# Antibody Fv design against a DUF4387 domain-containing protein

The target is a DUF4387 domain-containing protein from Alphaproteobacteria.

Target sequence: MGRLGDAVRAVRSKNAGPFMVTVDIFCDTDAAFQWVNAAVSTAAVARLYRVDPERVGRYELPEIRAVKFSFPRPVPQGSRGDRDMHGAQWAVLLAEAEFEEPGQ

Starting Fv, numbered sequentially along each chain: VH: QVQLQQSGAELAKPGASVNLSCKASGYTFTDDLIHWVKQRPGQGLEWIGYIFPLTGYTSYNQQFKDKATLTADKSSSTAYMQLSRLTYEDSSVYYCARDYSDIETYGILLDVWGTGTTVTVSS VL: DVLMTQIPLSLPVSLGDQASISCRSSQNLLTSYGYTKLEWYLQKPGQSPKLLIYKVSNRASGVPDRFSGSGSGTDFTLKISRVEAEDLGVYYCFQRYQLPLTFGSGTKLEIK

Here is the predicted structure of the unmutated complex.
Amino acid sequence: MGRLGDAVRAVRSKNAGPFMVTVDIFCDTDAAFQWVNAAVSTAAVARLYRVDPERVGRYELPEIRAVKFSFPRPVPQGSRGDRDMHGAQWAVLLAEAEFEEPGQ
Amino acid sequence: QVQLQQSGAELAKPGASVNLSCKASGYTFTDDLIHWVKQRPGQGLEWIGYIFPLTGYTSYNQQFKDKATLTADKSSSTAYMQLSRLTYEDSSVYYCARDYSDIETYGILLDVWGTGTTVTVSS
Amino acid sequence: DVLMTQIPLSLPVSLGDQASISCRSSQNLLTSYGYTKLEWYLQKPGQSPKLLIYKVSNRASGVPDRFSGSGSGTDFTLKISRVEAEDLGVYYCFQRYQLPLTFGSGTKLEIK
Repeated sequence: MGRLGDAVRAVRSKNAGPFMVTVDIFCDTDAAFQWVNAAVSTAAVARLYRVDPERVGRYELPEIRAVKFSFPRPVPQGSRGDRDMHGAQWAVLLAEAEFEEPGQ
Repeated sequence: QVQLQQSGAELAKPGASVNLSCKASGYTFTDDLIHWVKQRPGQGLEWIGYIFPLTGYTSYNQQFKDKATLTADKSSSTAYMQLSRLTYEDSSVYYCARDYSDIETYGILLDVWGTGTTVTVSS
Repeated sequence: DVLMTQIPLSLPVSLGDQASISCRSSQNLLTSYGYTKLEWYLQKPGQSPKLLIYKVSNRASGVPDRFSGSGSGTDFTLKISRVEAEDLGVYYCFQRYQLPLTFGSGTKLEIK
């Protein structure tokens, strides 16, 4: 078991328009990337953010050792205009989450 | 305007420690890595390591693992490098640099550099 | 560690000349997923380094098109089609393929 933020180079989040959030995991080694792919499931991300797993997009970008997740916001950002206030908060939640090492 | 503002020149004796600072402005400090790079007078560039300020994740060049300690203070948007047990070989200019990585552009690295901090170790 | 070897170490030129700087890595920099993480930086006298080229051949913002990068695997080249005075300084290649990240030894571009 380990915190994601202790095993990966960076975790970034941002608004993707007024209705969606993206959270990206960047790895500095192929081993870390393989571990993230095995350990950080779409279902786990959906539970962490309390969103429907069918609404969570997952994109693996091996060329840059990154995994992107996208999911809907509970409240549209357009209603407040503070889209950037949630960016660090979303990334912090994922970075602090704990995941099991992949089984062999 | 993304800027990295480095602390002023340091004079130190052998065996001492110094703490170098790199204050970021013009972007969200917790979004990007900060790298540190050494340059001896008239010499090339050596990568020391980086820190991700949001999590405190660090990666070090093994040659500097017992020499340099990287930290970040999110509240002041400042990255720090402590150099310990100084020797004359540590006399150098030290740069910090932002590592901007973005999935859509596949990253542009070390796109903004500080102006450097000169450390002089003498008896 | 990946060793980055630059040739030449010093390159005297006349203004208006074409310049070519070579960088060779001790390991193939092509990732298993098809990207090559190689960059070029210029350090002008008395200044901090500046990014010129990333991903072998992509120019950074504001870099003139007289700069071009090429190569693959272990062999990479930076070309300047027509050297101007503002191009003088030391050029470094840099690999991000694996830790520790490493710079080349540098090539000083200077006037004859």

All structures and binding outcomes here come from computation, not from experiment.

## Round 1: VH Tyr57 to Lys

VH Tyr57, in CDR-H2, lies along target Asp6 through Arg9 and hydrogen-bonds to Asp28. With lysine there, the design ranks higher and becomes the working design. Lys57 touches target Asp6 and hydrogen-bonds to its backbone, while VH Tyr50 settles against target Asp28. A flexible, positive side chain may suit this acidic neighborhood.

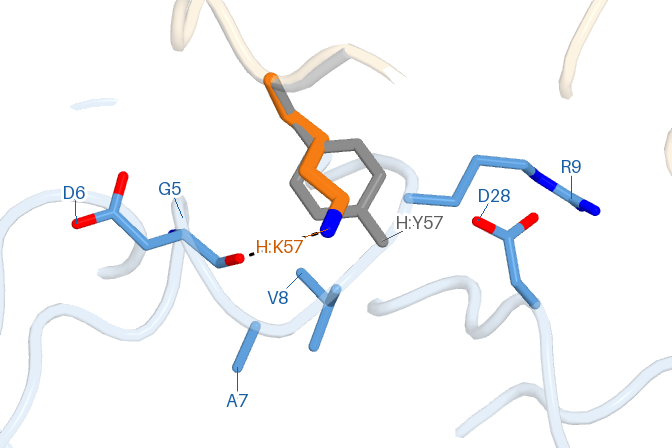
VH Tyr57 to Lys near target Asp6, Arg9 and Asp28, with the old side chain gray, the new one orange and target residues blue. Each close-up shows one of several predicted models, with close polar atoms joined by dashes; some don't hold up in repeat predictions, and the text doesn't count them.

## Round 2: VH Phe52 to Tyr

This mutation adds a hydroxyl to the CDR-H2 ring resting on target Ala10 and Val11. It ranks lower, so phenylalanine stays. Tyrosine keeps both contacts and hydrogen-bonds to the Val11 backbone, but that bond may not repay the cost of stripping water from the hydroxyl.

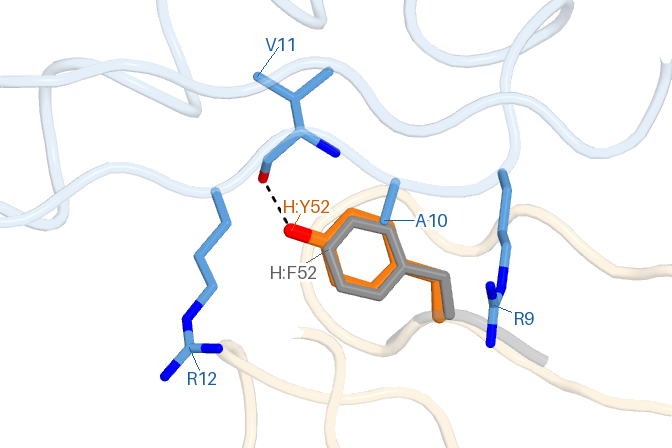
VH Phe52 to Tyr beside target Ala10 and Val11.

## Round 3: VH Asp102 to Trp

In CDR-H3, VH Asp102 forms a salt bridge with target Lys14. Tryptophan ranks far lower and is dropped. The variant cannot be placed reliably on the target, so lost charge pairing and excess bulk are only possible causes.

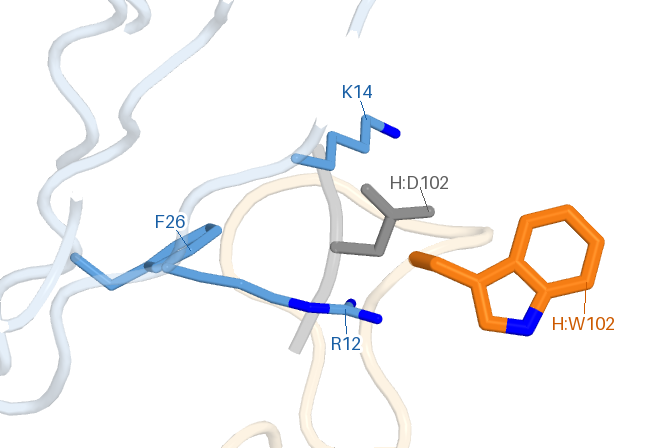
VH Asp102 to Trp, overlaid on the working design's pose, with target Arg12, Lys14 and Phe26.

## Round 4: VH Phe52 to Leu

Leucine replaces the aromatic ring on target Ala10 and Val11 with a smaller, branched group. The result ranks far lower, and the working design is unchanged. No dependable binding geometry emerges; perhaps this target strand needs a broad, flat partner.

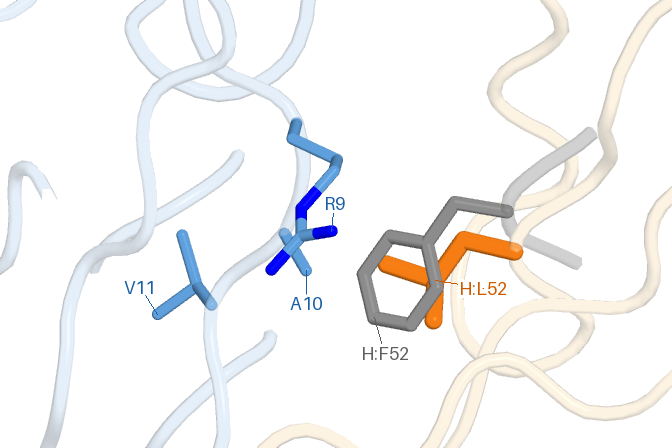
VH Phe52 to Leu near target Arg9, Ala10 and Val11.

## Round 5: VH Asp102 to Tyr

Tyrosine takes the place of the aspartate paired with target Lys14. This design ranks far lower and is set aside. Tyr102 touches and hydrogen-bonds to target Arg12 instead, the Fv shifts, and VH Ser101 loses contact with target Phe26. As with tryptophan, a large neutral ring seems a poor substitute for a small acid.

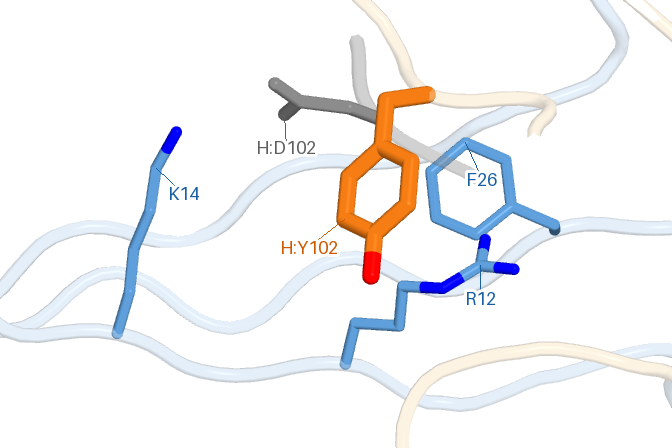
VH Asp102 to Tyr among target Arg12, Lys14 and Phe26.

## Round 6: VH Lys57 to Gln

VH Lys57 contacts target Asp6 and hydrogen-bonds to its backbone. Glutamine ranks far lower, so lysine is retained. The new side chain moves both interactions to target Gln5's position in the chain, which is Gly5. Lysine's charge or longer reach probably matters more than simply having a backbone hydrogen bond.

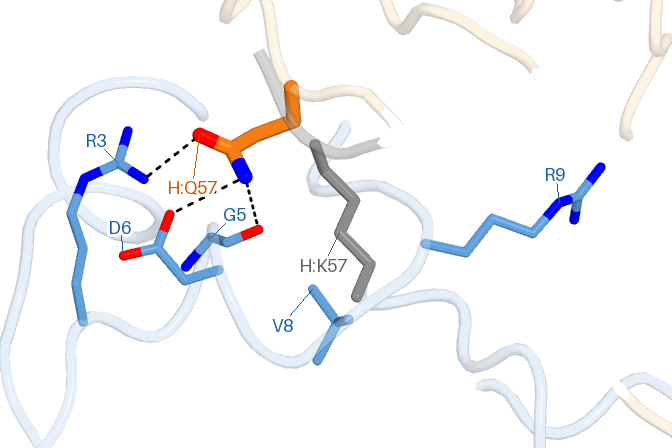
VH Lys57 to Gln near target Gly5, Asp6 and Val8.

## Round 7: VH Tyr100 to Phe

The mutation removes the hydroxyl from a CDR-H3 residue that only grazes target Arg12. The ranking is about the same, and tyrosine stays. Phenylalanine makes equally faint contact, suggesting that the hydroxyl contributes little.

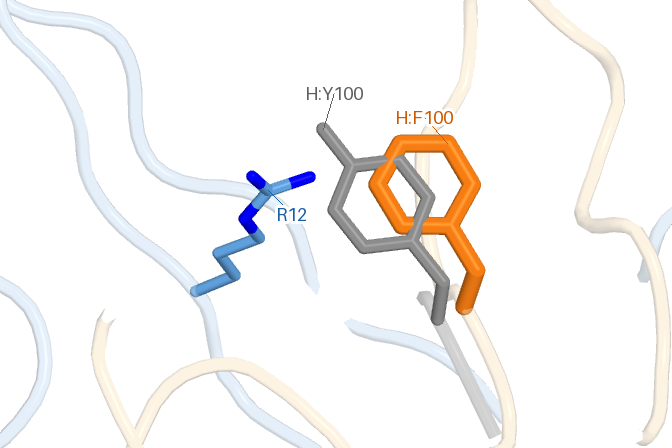
VH Tyr100 to Phe beside target Arg12.

## Round 8: VH Tyr50 to Glu

VH Tyr50, in CDR-H2, sits against target Arg9 and Asp28 and hydrogen-bonds to the latter. With glutamate, the design ranks far lower and is discarded. Glu50 forms a salt bridge with Arg9 but brings negative charge close to Asp28. That repulsion and the missing ring likely outweigh the gains, which include VH Ile103 touching target Ala66 and VH Glu104 pairing with target Lys68.

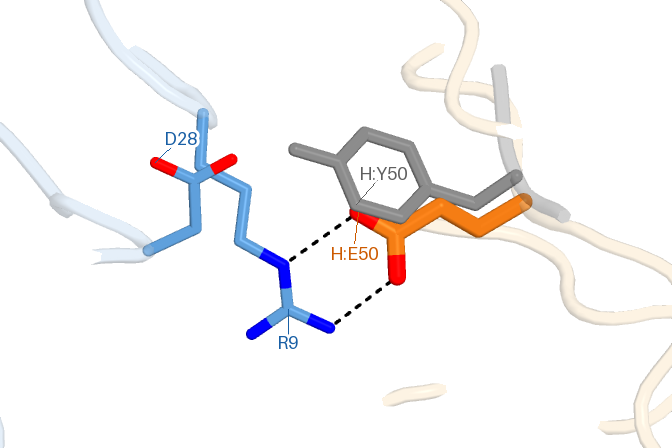
VH Tyr50 to Glu with target Arg9 and Asp28.

## Round 9: VH Leu33 to Ile and VH Thr55 to Ile

VH Leu33, in CDR-H1, leans on target Arg9. VH Thr55, in CDR-H2, touches target Gly5 and makes a backbone hydrogen bond to Arg3. Changed together to isoleucine, they rank higher, and both mutations enter the working design.

Ile33 keeps the Arg9 contact, while Ile55 gives up the hydrogen bond and spans target Gly5 and Ala95. VL Tyr33 also meets target Gln34. Added nonpolar packing at Ala95 is a plausible benefit, but neither mutation is tested alone, so the credit cannot be divided.

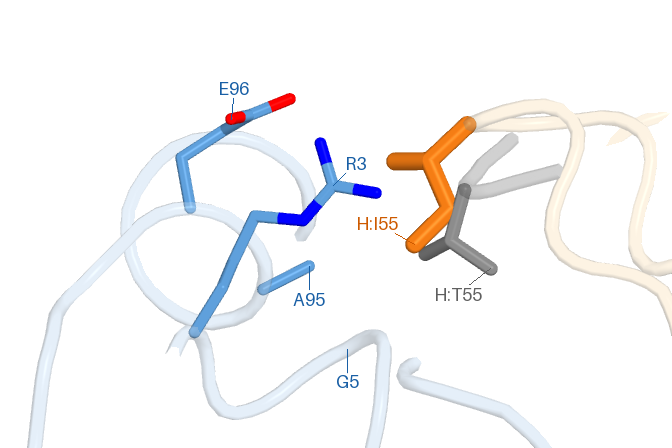
VH Thr55 to Ile near target Arg3, Gly5 and Ala95.

## Round 10: VL Arg96 to Gln

In CDR-L3, VL Arg96 makes a backbone hydrogen bond to target Arg65 and lies near the like-charged target Arg9. Glutamine ranks about level and is not adopted. It hydrogen-bonds to Arg9, but VH Ser101 loses its own bond to that residue, and VL Lys37 no longer sits against the like-charged Arg65. Eased repulsion and lost contacts may cancel.

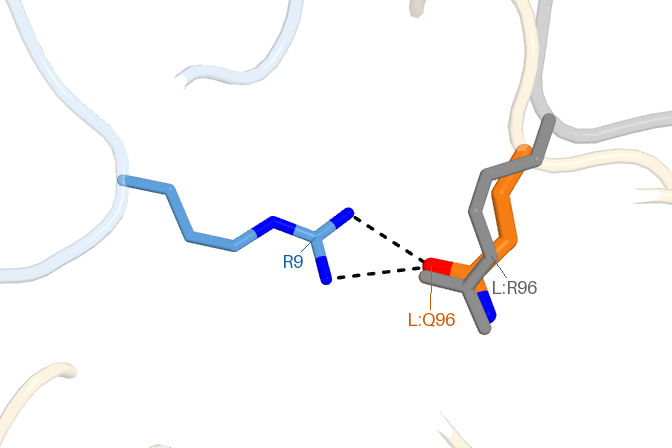
VL Arg96 to Gln beside target Arg9.

## Round 11: VL Tyr35 to Leu

VL Tyr35, in CDR-L1, covers target Pro62 and Glu63. The leucine variant ranks lower, leaving tyrosine in place. Leu35 reaches only Glu63; VL Lys37 and VL Lys55 each lose a contact with that residue, and VL Tyr33 leaves target Gln34. VH Ile33 gains target Ala10 and VH Asp102 pairs with target Arg12, apparently too little to offset the thinner VL interface.

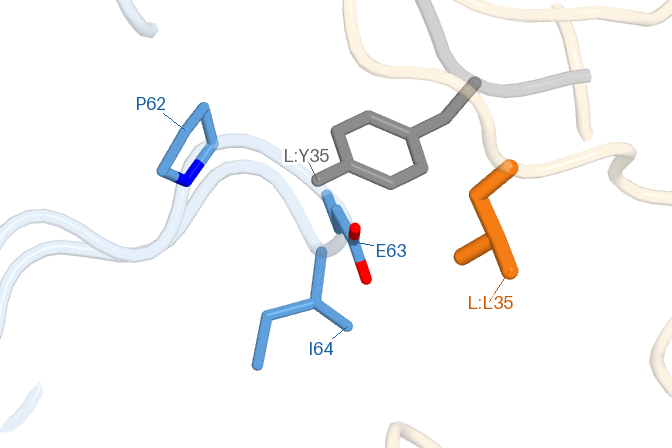
VL Tyr35 to Leu against target Pro62, Glu63 and Ile64.

## Round 12: VH Lys57 to Tyr

VH Lys57 now hydrogen-bonds to the backbone of target Val8, and this mutation restores the starting tyrosine. The reversion ranks far lower, so lysine remains. The modelled complex is too uncertain to assign contacts, though the outcome agrees with the preference seen in round 1.

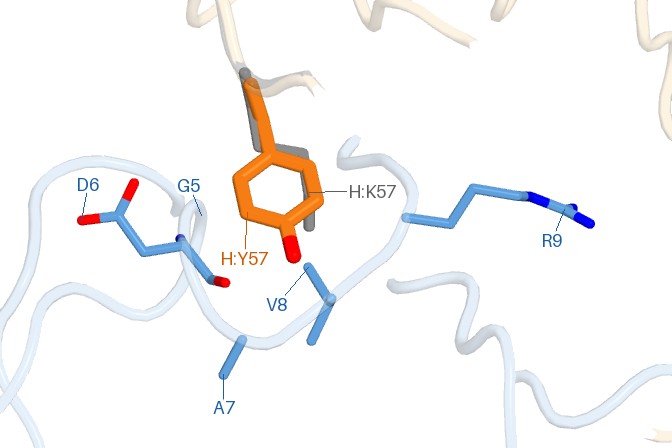
VH Lys57 to Tyr, overlaid on the working design's pose, with target Gly5 through Arg9.

## Round 13: VH Glu104 to Asp

Aspartate shortens a CDR-H3 acid that forms a salt bridge with target Lys14. The ranking hardly moves, and glutamate is kept. Asp104 pairs with both target Lys14 and Lys68. Either acid seems acceptable, and an extra salt bridge need not improve predicted binding.

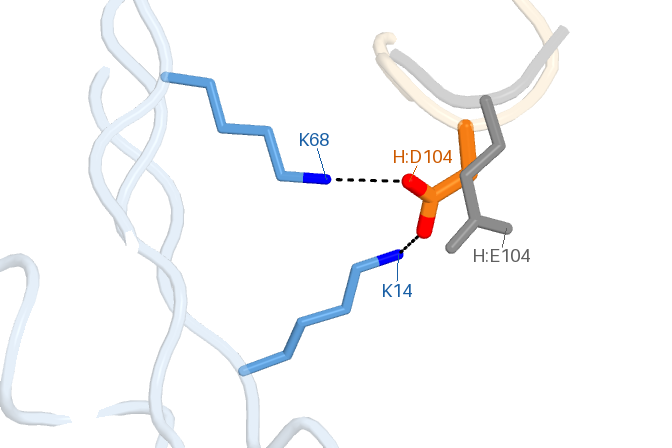
VH Glu104 to Asp with target Lys14 and Lys68.

## Round 14: VH Leu110 to Met

VH Leu110, in CDR-H3, has no consistent contact with the target. Methionine ranks higher and joins the working design. It makes no lasting contact either, so the interface does not explain the gain. An indirect effect on loop shape is possible.

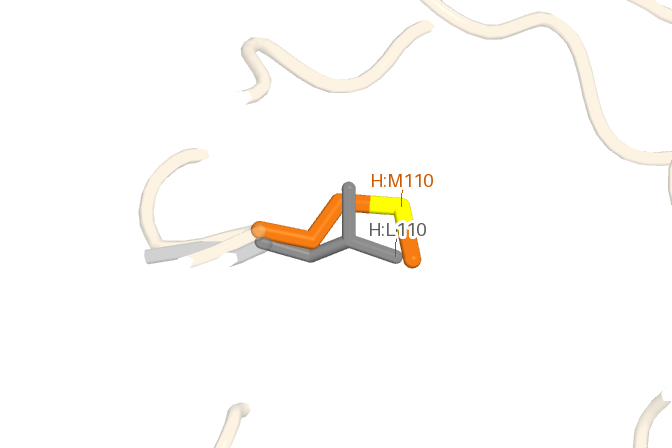
VH Leu110 to Met, with no target residue near enough to draw.

## Round 15: VH Phe52 to Ile

Isoleucine puts a beta-branched side chain where the ring meets target Ala10 and Val11. It ranks far lower and is not carried forward. The prediction settles on no reliable arrangement. Taken with leucine, this suggests that hydrophobicity alone cannot replace the ring.

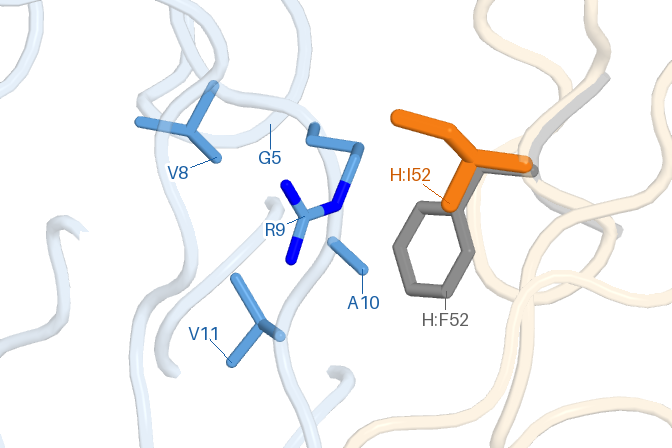
VH Phe52 to Ile, overlaid on the working design's pose, near target Arg9, Ala10 and Val11.

## Final design

The best design overall is the one from round 14, which ranks far higher than the start and has a confidently predicted interface. Its mutations are all in VH: Leu33 to Ile, Thr55 to Ile, Tyr57 to Lys and Leu110 to Met.

Final Fv: VH: QVQLQQSGAELAKPGASVNLSCKASGYTFTDDIIHWVKQRPGQGLEWIGYIFPLIGKTSYNQQFKDKATLTADKSSSTAYMQLSRLTYEDSSVYYCARDYSDIETYGILMDVWGTGTTVTVSS VL: DVLMTQIPLSLPVSLGDQASISCRSSQNLLTSYGYTKLEWYLQKPGQSPKLLIYKVSNRASGVPDRFSGSGSGTDFTLKISRVEAEDLGVYYCFQRYQLPLTFGSGTKLEIK

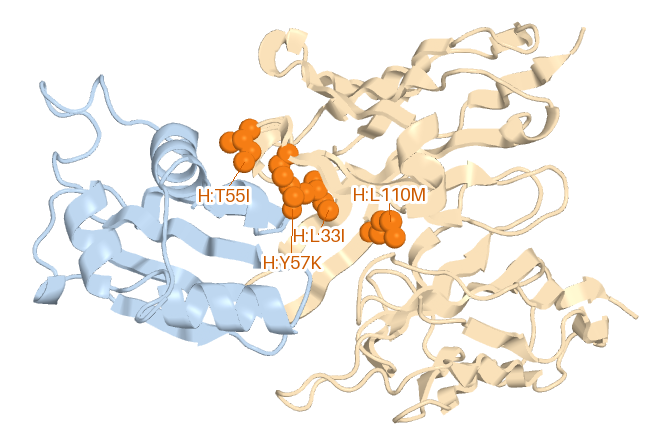
The final complex, with the target pale blue, the Fv pale orange and the mutated side chains as orange spheres.

## What the predictions favor

Much of the interface rests on CDR-H2. The predictions favor phenylalanine at VH 52 over target Ala10 and Val11, tyrosine at VH 50 across target Arg9 and Asp28, and lysine at VH 57 beside target Asp6 and Val8. Nonpolar VH Leu54 meets target Ala91 and Val92, and isoleucines at VH 33 and 55 are favored as a pair.

In CDR-H3, VH Ile103 supplies hydrophobic contact with target Phe26 and Leu61. Aspartate is preferred at VH 102 and either acid serves at VH 104, although their salt bridges to target Lys14 do not appear in the final model. Methionine is favored at VH 110 for unclear reasons. VL Tyr35 provides a ring over target Pro62 and Glu63, with VL Lys37 and VL Lys55 also engaging Glu63.

The predictions argue against aliphatic side chains or an added hydroxyl at VH 52, bulky aromatics at VH 102, glutamine or tyrosine at VH 57, leucine at VL 35, and an acid at VH 50 next to target Asp28.